# Designing a minibinder for a B3-like domain protein of Mycoplasma wenyonii

The target was the restriction endonuclease type II NgoFVII C-terminal B3-like DNA-binding domain-containing protein of Mycoplasma wenyonii.

Target sequence: MLTLKEVESAEFSQTIVFPLIVPSCQEILYSSTHLDLSKSALNACYNKPLFNEKTGKEQSWYDVQLTVDGQYDLPPKEEWFYIVCDDGFIFKGRFAGKKIRRLSTFEDKRIIGLWIKGRLAECGFVPSYDFVCYDRRRDGIIYKEILESYGGDKVFLKKTNKTKKDRKGIERDVWYISFPNDL

Starting binder sequence: SRERRLRKLVRFLFAVYPDVTEEEAVAAVREFFDELDRAGASPFAGEGEDGVELEDALERLKEIVEERRRR

Structure prediction before any mutation:
Amino acid sequence: MLTLKEVESAEFSQTIVFPLIVPSCQEILYSSTHLDLSKSALNACYNKPLFNEKTGKEQSWYDVQLTVDGQYDLPPKEEWFYIVCDDGFIFKGRFAGKKIRRLSTFEDKRIIGLWIKGRLAECGFVPSYDFVCYDRRRDGIIYKEILESYGGDKVFLKKTNKTKKDRKGIERDVWYISFPNDL
Amino acid sequence: SRERRLRKLVRFLFAVYPDVTEEEAVAAVREFFDELDRAGASPFAGEGEDGVELEDALERLKEIVEERRRR
């Protein structure tokens, strides 16, 4: 059975860094409602339609896009793994995509956003919303000064030397994900 | 803190069970924590206890909500 202490103290064979690119407060202040947030992992939800016709669902404020390009040797999308986060929850992840790889989860696509943006909201740095359509003033945009107040602007995903058996008894790699702050 | 961890599970439960109300979600998470306490388990890894698989926690929480609705 895996504990957070065991995973945090594991040997790490690979570290993937997701820099959280966000606009400054000034960029938000001087922009129109058409600010291009497509390259901002935590804010990409604002660049999507408010209603997703394929899923029949409102656009979640917790929808985030953690992507990397070809600088890492990543597992193919068929090789999912367990992720242990720095709050001690365990969930399943994979890298989707081809050239630009996106970290995705199985239980719900919003898990990583709930973890990151939920934490920022719990700390009081940003109001939370269930859906982008509730944020008419765009008060929920994560900007640089929010991350400065939190004390961190990176997510780290580290491959451990640990494995965990799935429900079929197959050993799966375990990775550790963290959103540390300096405070 | 236990309250901070409760809020996280409440948020996760809303994500996968959109018909639940806040009052139901909070009550279900508290009942889930009570179950774990009685079993000598922790809802969180970190003090030498097993980590909580989010899939299992959310499935149990949905069961708890349904059980409470039948009361």
């Amino acid at each position: 059975m895996l504990t957070l202490k065991e995973v945090e103290s594991a040997e790490f064979s690979q570290t993937i860094v997701f820099p959280l690119i966000v606009p400054s407060c000034q960029e938000i202040l001087y922009s129109s409602t058409h600010l291009d947030l497509s390259k901002s992992a935590l804010n990409a939800c604002y660049n999507k339609p408010l209603f997703n016709e394929k899923t029949g669902k409102e656009q979640s404020w917790y929808d985030v896009q953690l992507t990397v390009d070809g600088q890492y040797d990543l597992p193919p999308k068929e090789e999912w793994f367990y992720i242990v986060c720095d709050d001690g929850f365990i969930f399943k992840g994979r890298f989707a995509g081809k050239k630009i790889r996106r970290l995705s989860t199985f239980e719900d696509k919003r898990i990583i956003g709930l973890w990151i943006k939920g934490r920022l909201a719990e700390c009081g740095f940003v109001p939370s919303y269930d859906f982008v359509c509730y944020d008419r003033r765009r008060d929920g945009i994560i900007y640089k000064e929010i991350l400065e107040s939190y004390g961190g602007d990176k997510v780290f995903l580290k491959k451990t030397n640990k494995t965990k058996k799935d429900r079929k008894g197959i050993e799966r790699d375990v990775w550790y994900i963290s959103f540390p702050n300096d405070l | 803190s236990r309250e901070r961890r409760l809020r996280k599970l409440v948020r996760f439960l809303f994500a996968v069970y959109p018909d639940v109300t806040e009052e139901e979600a909070v009550a279900a998470v508290r009942e889930f924590f009570d179950e774990l306490d009685r079993a000598g388990a922790s809802p969180f890894a970190g003090e030498g206890e097993d980590g909580v698989e989010l899939e299992d926690a959310l499935e149990r929480l949905k069961e708890i909500v349904e059980e409470r609705r039948r009361r």

Every structure and outcome here was computed, and none was measured.

## The binder's loop and the start of helix 3

The first variant changed G to D at position 51, a binder loop residue with no stable target contact. The predicted consequence for complex formation was a large loss, and the starting design remained the incumbent, the best so far. No reliable pose emerged. Another acid beside the binder's E49 and D50 may have disturbed the loop.

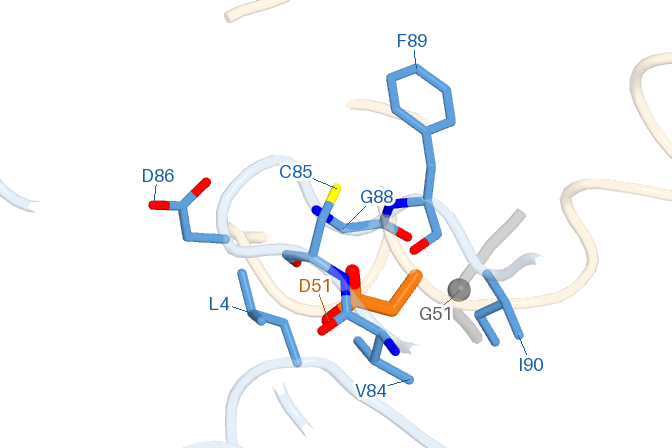
G to D at position 51, overlaid on the incumbent's pose near target D86, F89 and I90, with the old residue gray, the new one orange and the target blue. Throughout, dashed lines are the polar contacts of just the one model drawn; the text follows the consensus of the predictions, so the two can differ.

Next came F to Q at position 44, where the loop's aromatic ring had rested against target F89. On this prediction, the mutation would make binding much weaker. The binder could not be placed with confidence, but a polar amide was presumably a poor substitute for ring-to-ring packing.

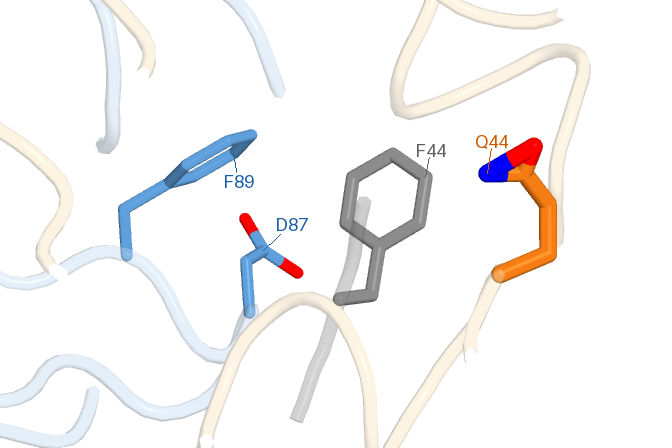
F to Q at position 44, overlaid on the incumbent's pose beside target D87 and F89.

F to K at position 44 replaced the same partner of target F89. This variant was predicted to bind worse, and its pose was also uncertain. Lysine's charge may have suited nearby target D87 and softened the loss, but neither replacement matched the ring.

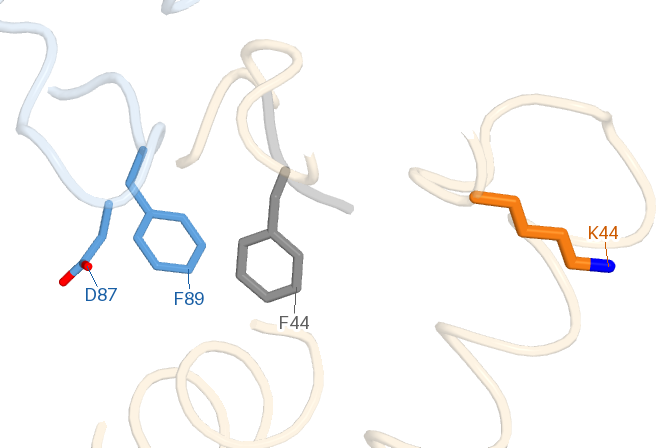
F to K at position 44, overlaid on the incumbent's pose beside target D87 and F89.

In helix 3, E to M at position 55 removed a glutamate that formed a salt bridge with target K92 but also lay against target E107. The computed effect on complex formation was a large gain, and the variant became the incumbent. M55 packed against target E107 and D108, while binder E53 gained packing and a hydrogen bond with target Y82. Placing a neutral side chain beside these acids probably outweighed the lost salt bridge.

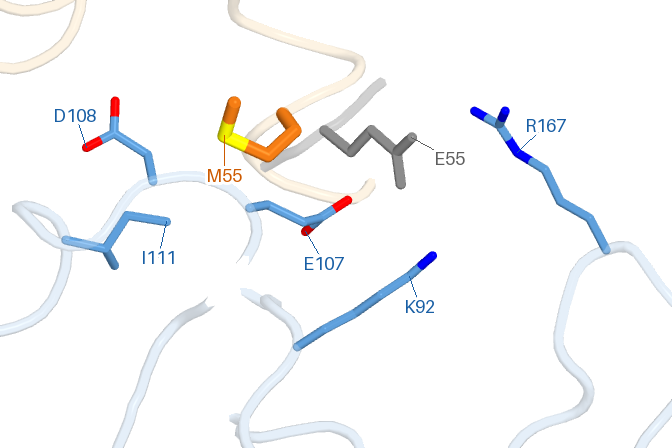
E to M at position 55, among target K92, E107, D108 and I111.

With M55 in place, G to D at position 51 was tried again, the glycine now grazing target I90. On this prediction, binding would be much weaker. There was no dependable pose to interpret, although the loop again carried three consecutive acids.

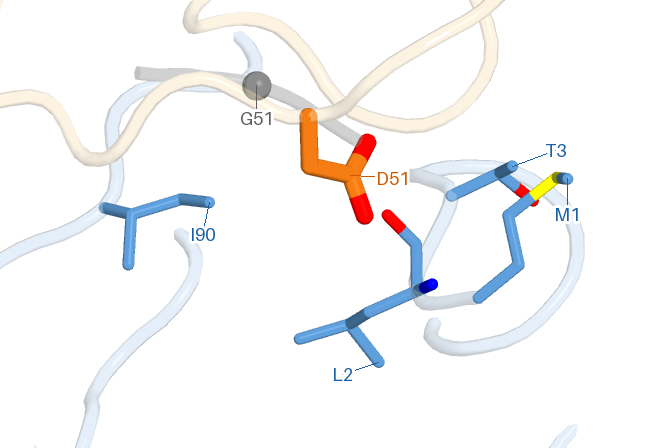
G to D at position 51, overlaid on the incumbent's pose near target M1, L2, T3 and I90.

## Helix 1 and the loop

A to Y at position 15 enlarged a helix 1 residue that touched target L114 and made a backbone hydrogen bond to target R110. The variant was expected to bind far worse. Its placement was unreliable, but the ring was plausibly too bulky for so close an approach.

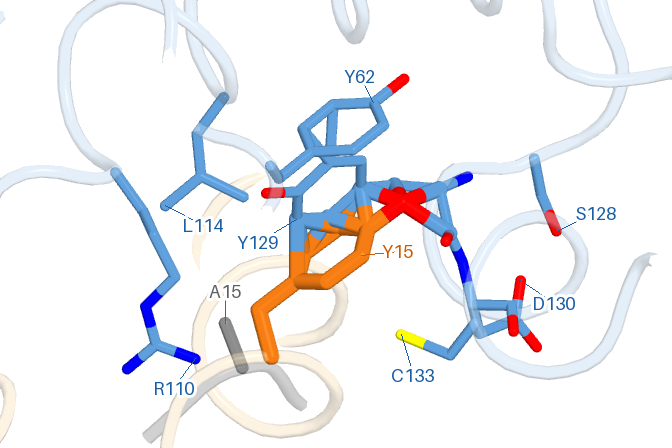
A to Y at position 15, near target Y62, R110 and L114.

One variant combined L to K at position 9 with E to D at position 53. Binder L9 had packed against target F89, and binder E53 had bonded to target Y82. The predicted result for the complex was a large loss. K9 still reached F89, but D53 lost Y82, the pose shifted, and binder A45 separated from target G88 and I90. A charge beside an aromatic ring, a shortened acid, or both could have been responsible.

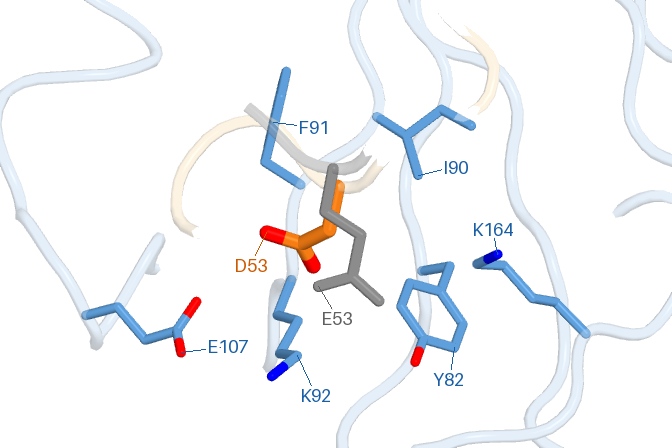
E to D at position 53, near target Y82, K92 and E107.

A to G at position 15 removed the methyl group lying against target L114. On this prediction, the mutation would make binding stronger, and it was carried forward. The backbone bond to target R110 survived, while binder F12, V16 and L54 gained packing with target W115, R110 and F91, respectively. Glycine usually destabilizes a helix, but here it probably allowed a closer fit.

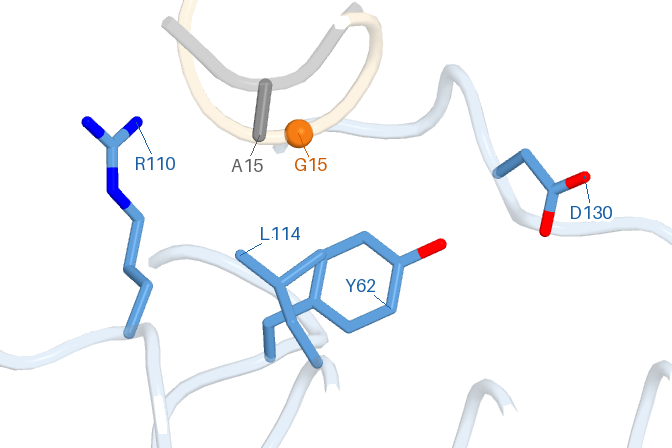
A to G at position 15, near target R110 and L114.

F to R at position 14 replaced a ring that only brushed target D130. The variant was predicted to bind better and became the incumbent. R14 merely grazed target V132, although binder R11 gained a hydrogen bond to target Y62, and binder V16 a backbone one to target R110. Attraction toward D130 may have helped, but R14's own contacts did not explain the gain.

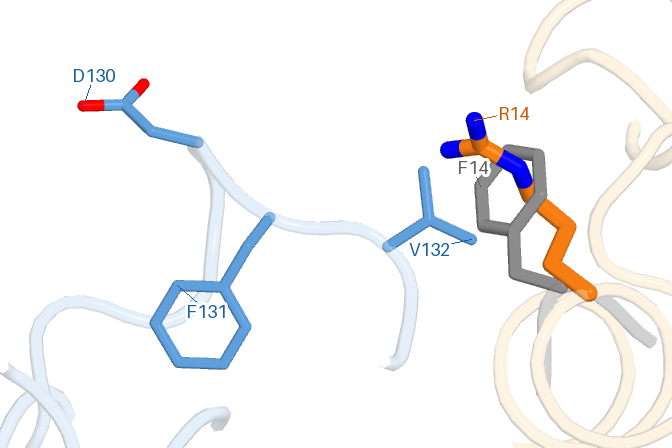
F to R at position 14, beside target D130, F131 and V132.

G to S at position 15 was paired with E to W at position 53, altering the residues bonded to target R110 and Y82, respectively. The modelled consequence for complex formation was a large loss. No trustworthy pose resulted. Added bulk at either site might have interfered, and the two effects could not be separated.

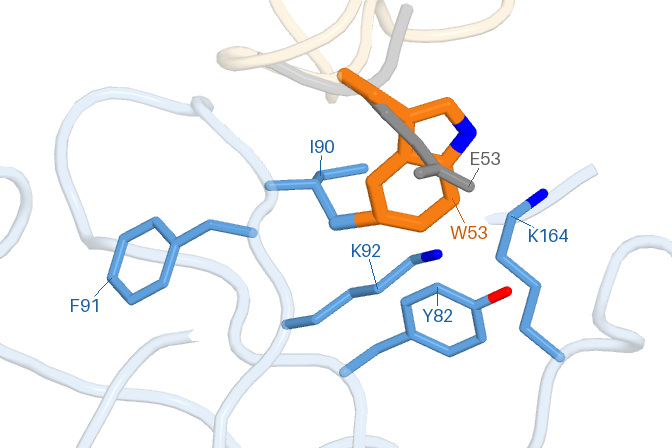
E to W at position 53, near target Y82, K92 and K164.

Another pair was V to Y at position 16 and G to Y at position 48. Binder V16 had made its backbone bond to target R110, while G48 had skimmed target M1 and T3. On this prediction, the pair would make binding much weaker. Y16 hydrogen-bonded to target D108 and packed against D108, R110 and L114, and Y48 hardly reached M1. However, contacts with target Y62, L2 and F91 disappeared, suggesting that one or both rings compromised the wider fit.

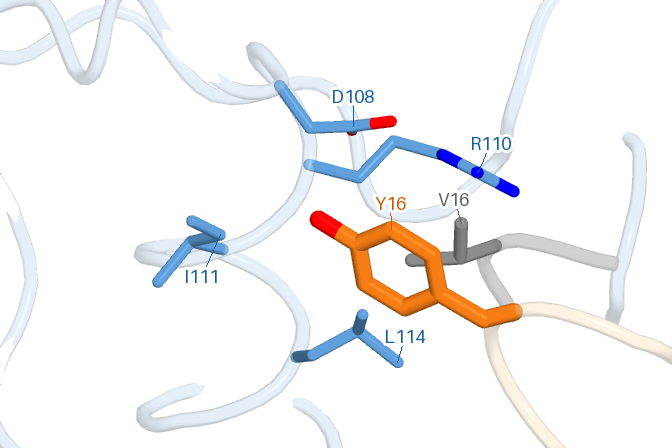
V to Y at position 16, among target D108, R110, I111 and L114.

## The target's strands and amino terminus

L to I at position 54 reshaped a helix 3 residue that nestled against target F89, F91 and I111 and shared a backbone hydrogen bond with target I90. The variant was expected to bind about equally well, so the incumbent stayed. I54 kept all these contacts, suggesting room for either branched hydrophobic side chain.

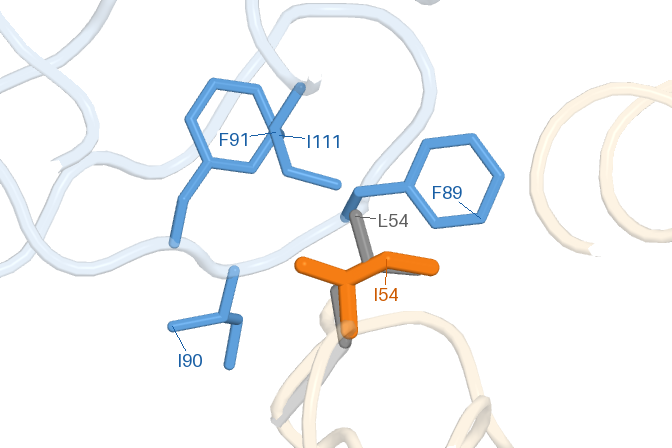
L to I at position 54, against target F89, I90, F91 and I111.

E to R at position 53 reversed the charge of the residue bonded to target Y82. The predicted consequence for the complex was a loss. R53 formed a salt bridge with target E107 but gave up Y82 and approached the positive target residues K92 and R167, probably an unfavorable exchange.

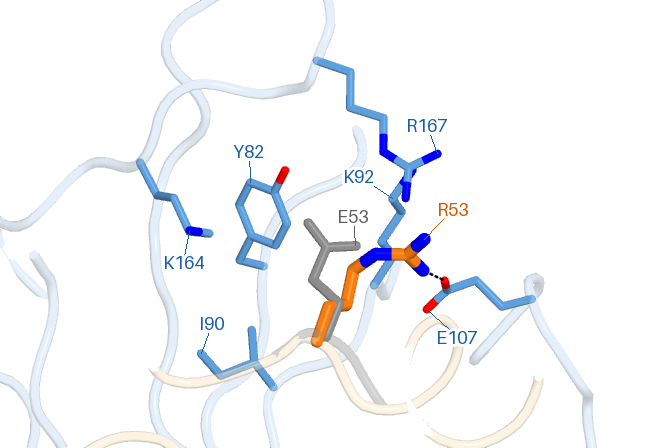
E to R at position 53, among target Y82, K92, E107 and R167.

E to D at position 49 accompanied D to V at position 50. Binder E49 had lightly touched the target's first three residues, while D50 had packed against M1 and L2 and bonded to L2's backbone. On this prediction, binding would be little different, and neither mutation was kept. D49 lay against target M1, and V50 made a backbone bond with target L2 and packed against L2, T3, V84 and I90. Binder F44 lost target G88, which may have helped offset the new packing.

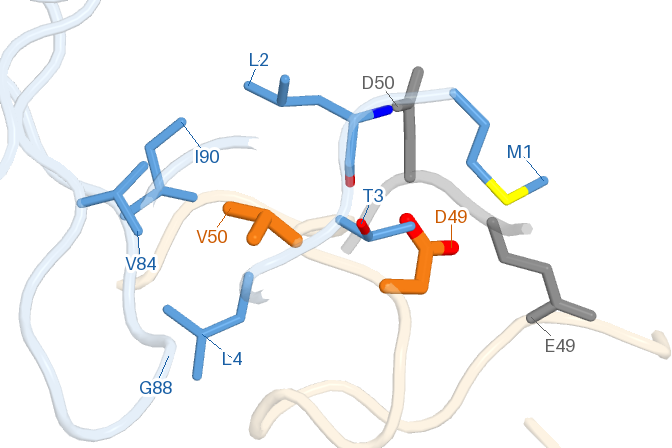
E to D at position 49 and D to V at position 50, with the incumbent overlaid on the new pose near target M1, L2, V84 and I90.

A to N at position 45 altered a loop residue that contacted target T3, L4 and I90 and bonded to the backbone of target G88. The variant was predicted to bind about as well and was not retained. N45 held no stable target contact, so the contacts left this tolerance unexplained.

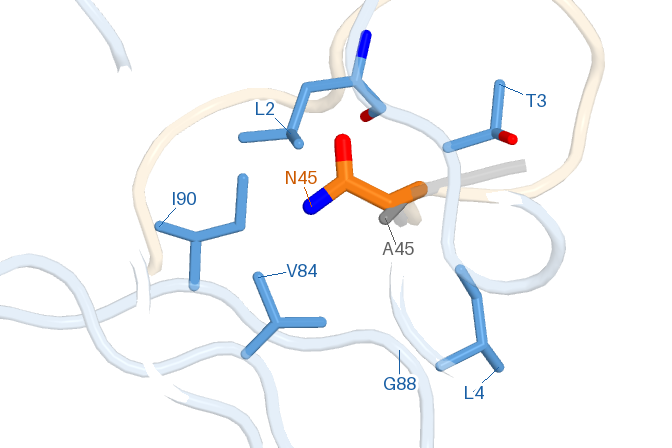
A to N at position 45, near target T3, L4, G88 and I90.

## The ends of helix 1 and the acidic loop segment

R to D at position 4 reversed a charge that had no persistent target partner in the incumbent. The computed effect on complex formation was negligible, and R4 stayed. D4 also lacked a stable partner, consistent with a peripheral position.

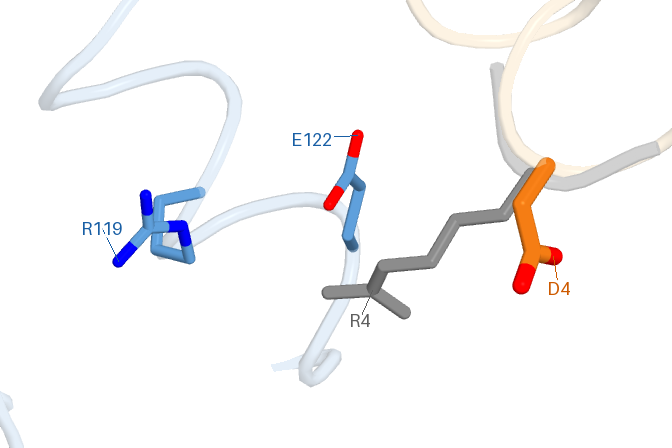
R to D at position 4, near target R119 and E122.

G to W at position 15 placed a large ring on the residue whose backbone bonded to target R110. On this prediction, binding would be much weaker. W15 packed against target L114, K117, Y129 and F131, but its R110 bond vanished, as did binder F12's contact with target I111. As with tyrosine, bulk probably kept the helix from seating closely.

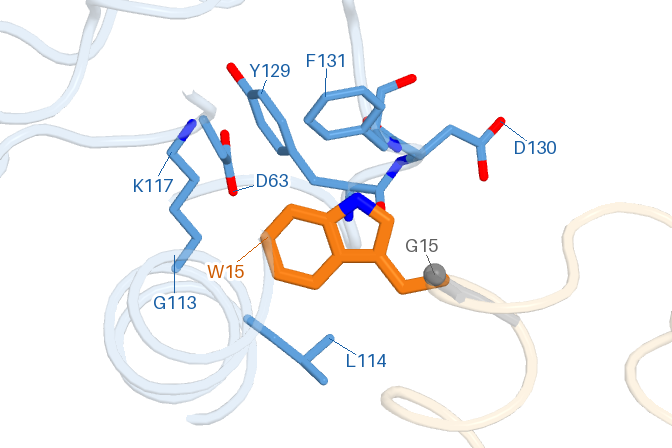
G to W at position 15, among target L114, K117, Y129 and F131.

D to Q at position 50 was combined with G to D at position 51. Binder D50 had contacted target M1 and L2, including L2's backbone, while G51 had grazed target L2 and I90. The variant was predicted to bind better and became the incumbent. Q50 only brushed M1, but D51 packed against target M1 and I90 and formed a salt bridge with target K164. Binder G46 gained a backbone bond to L2. Since D51 had twice fared badly beside D50, moving the charge apparently suited the loop better than adding one, although Q50 was never tested alone.

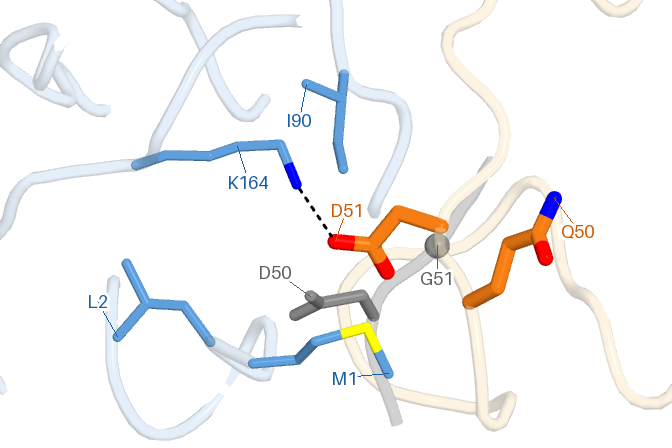
D to Q at position 50 and G to D at position 51, near target M1, L2, I90 and K164.

## The whole interface

This incumbent was the best design overall, predicted to bind far better than the start. It carried the new residues R14, G15, Q50, D51 and M55.

Final binder sequence: SRERRLRKLVRFLRGVYPDVTEEEAVAAVREFFDELDRAGASPFAGEGEQDVELMDALERLKEIVEERRRR

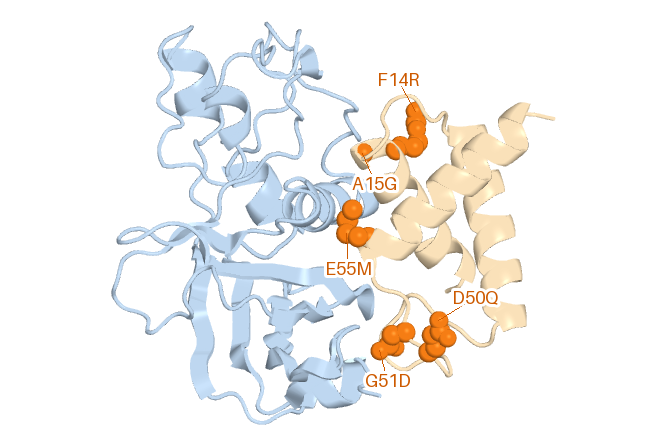
The final complex, with the target pale blue, the binder pale orange and side chains that differ from the start as orange spheres.

The confidently modelled interface centered on target F89, surrounded by binder K8, L9, F12, F44 and L54, with F12 also reaching target I111, L114 and W115. Around this core, binder K8 formed salt bridges with target D87 and E122, and binder R14 with target D130. Positions 8 and 12 were never varied, so their importance rested on contacts alone.

The predictions favored a binder with an aromatic ring at position 44, leucine or isoleucine at 54, and neutral methionine at 55 beside the target's acids. They preferred glycine at 15, arginine over phenylalanine at 14, glutamate at 53 to reach target Y82, and aspartate at 51 when paired with glutamine at 50. They disfavored bulk at 15, polar replacements at 44, a positive charge at 53, and adjacent aspartates at 50 and 51.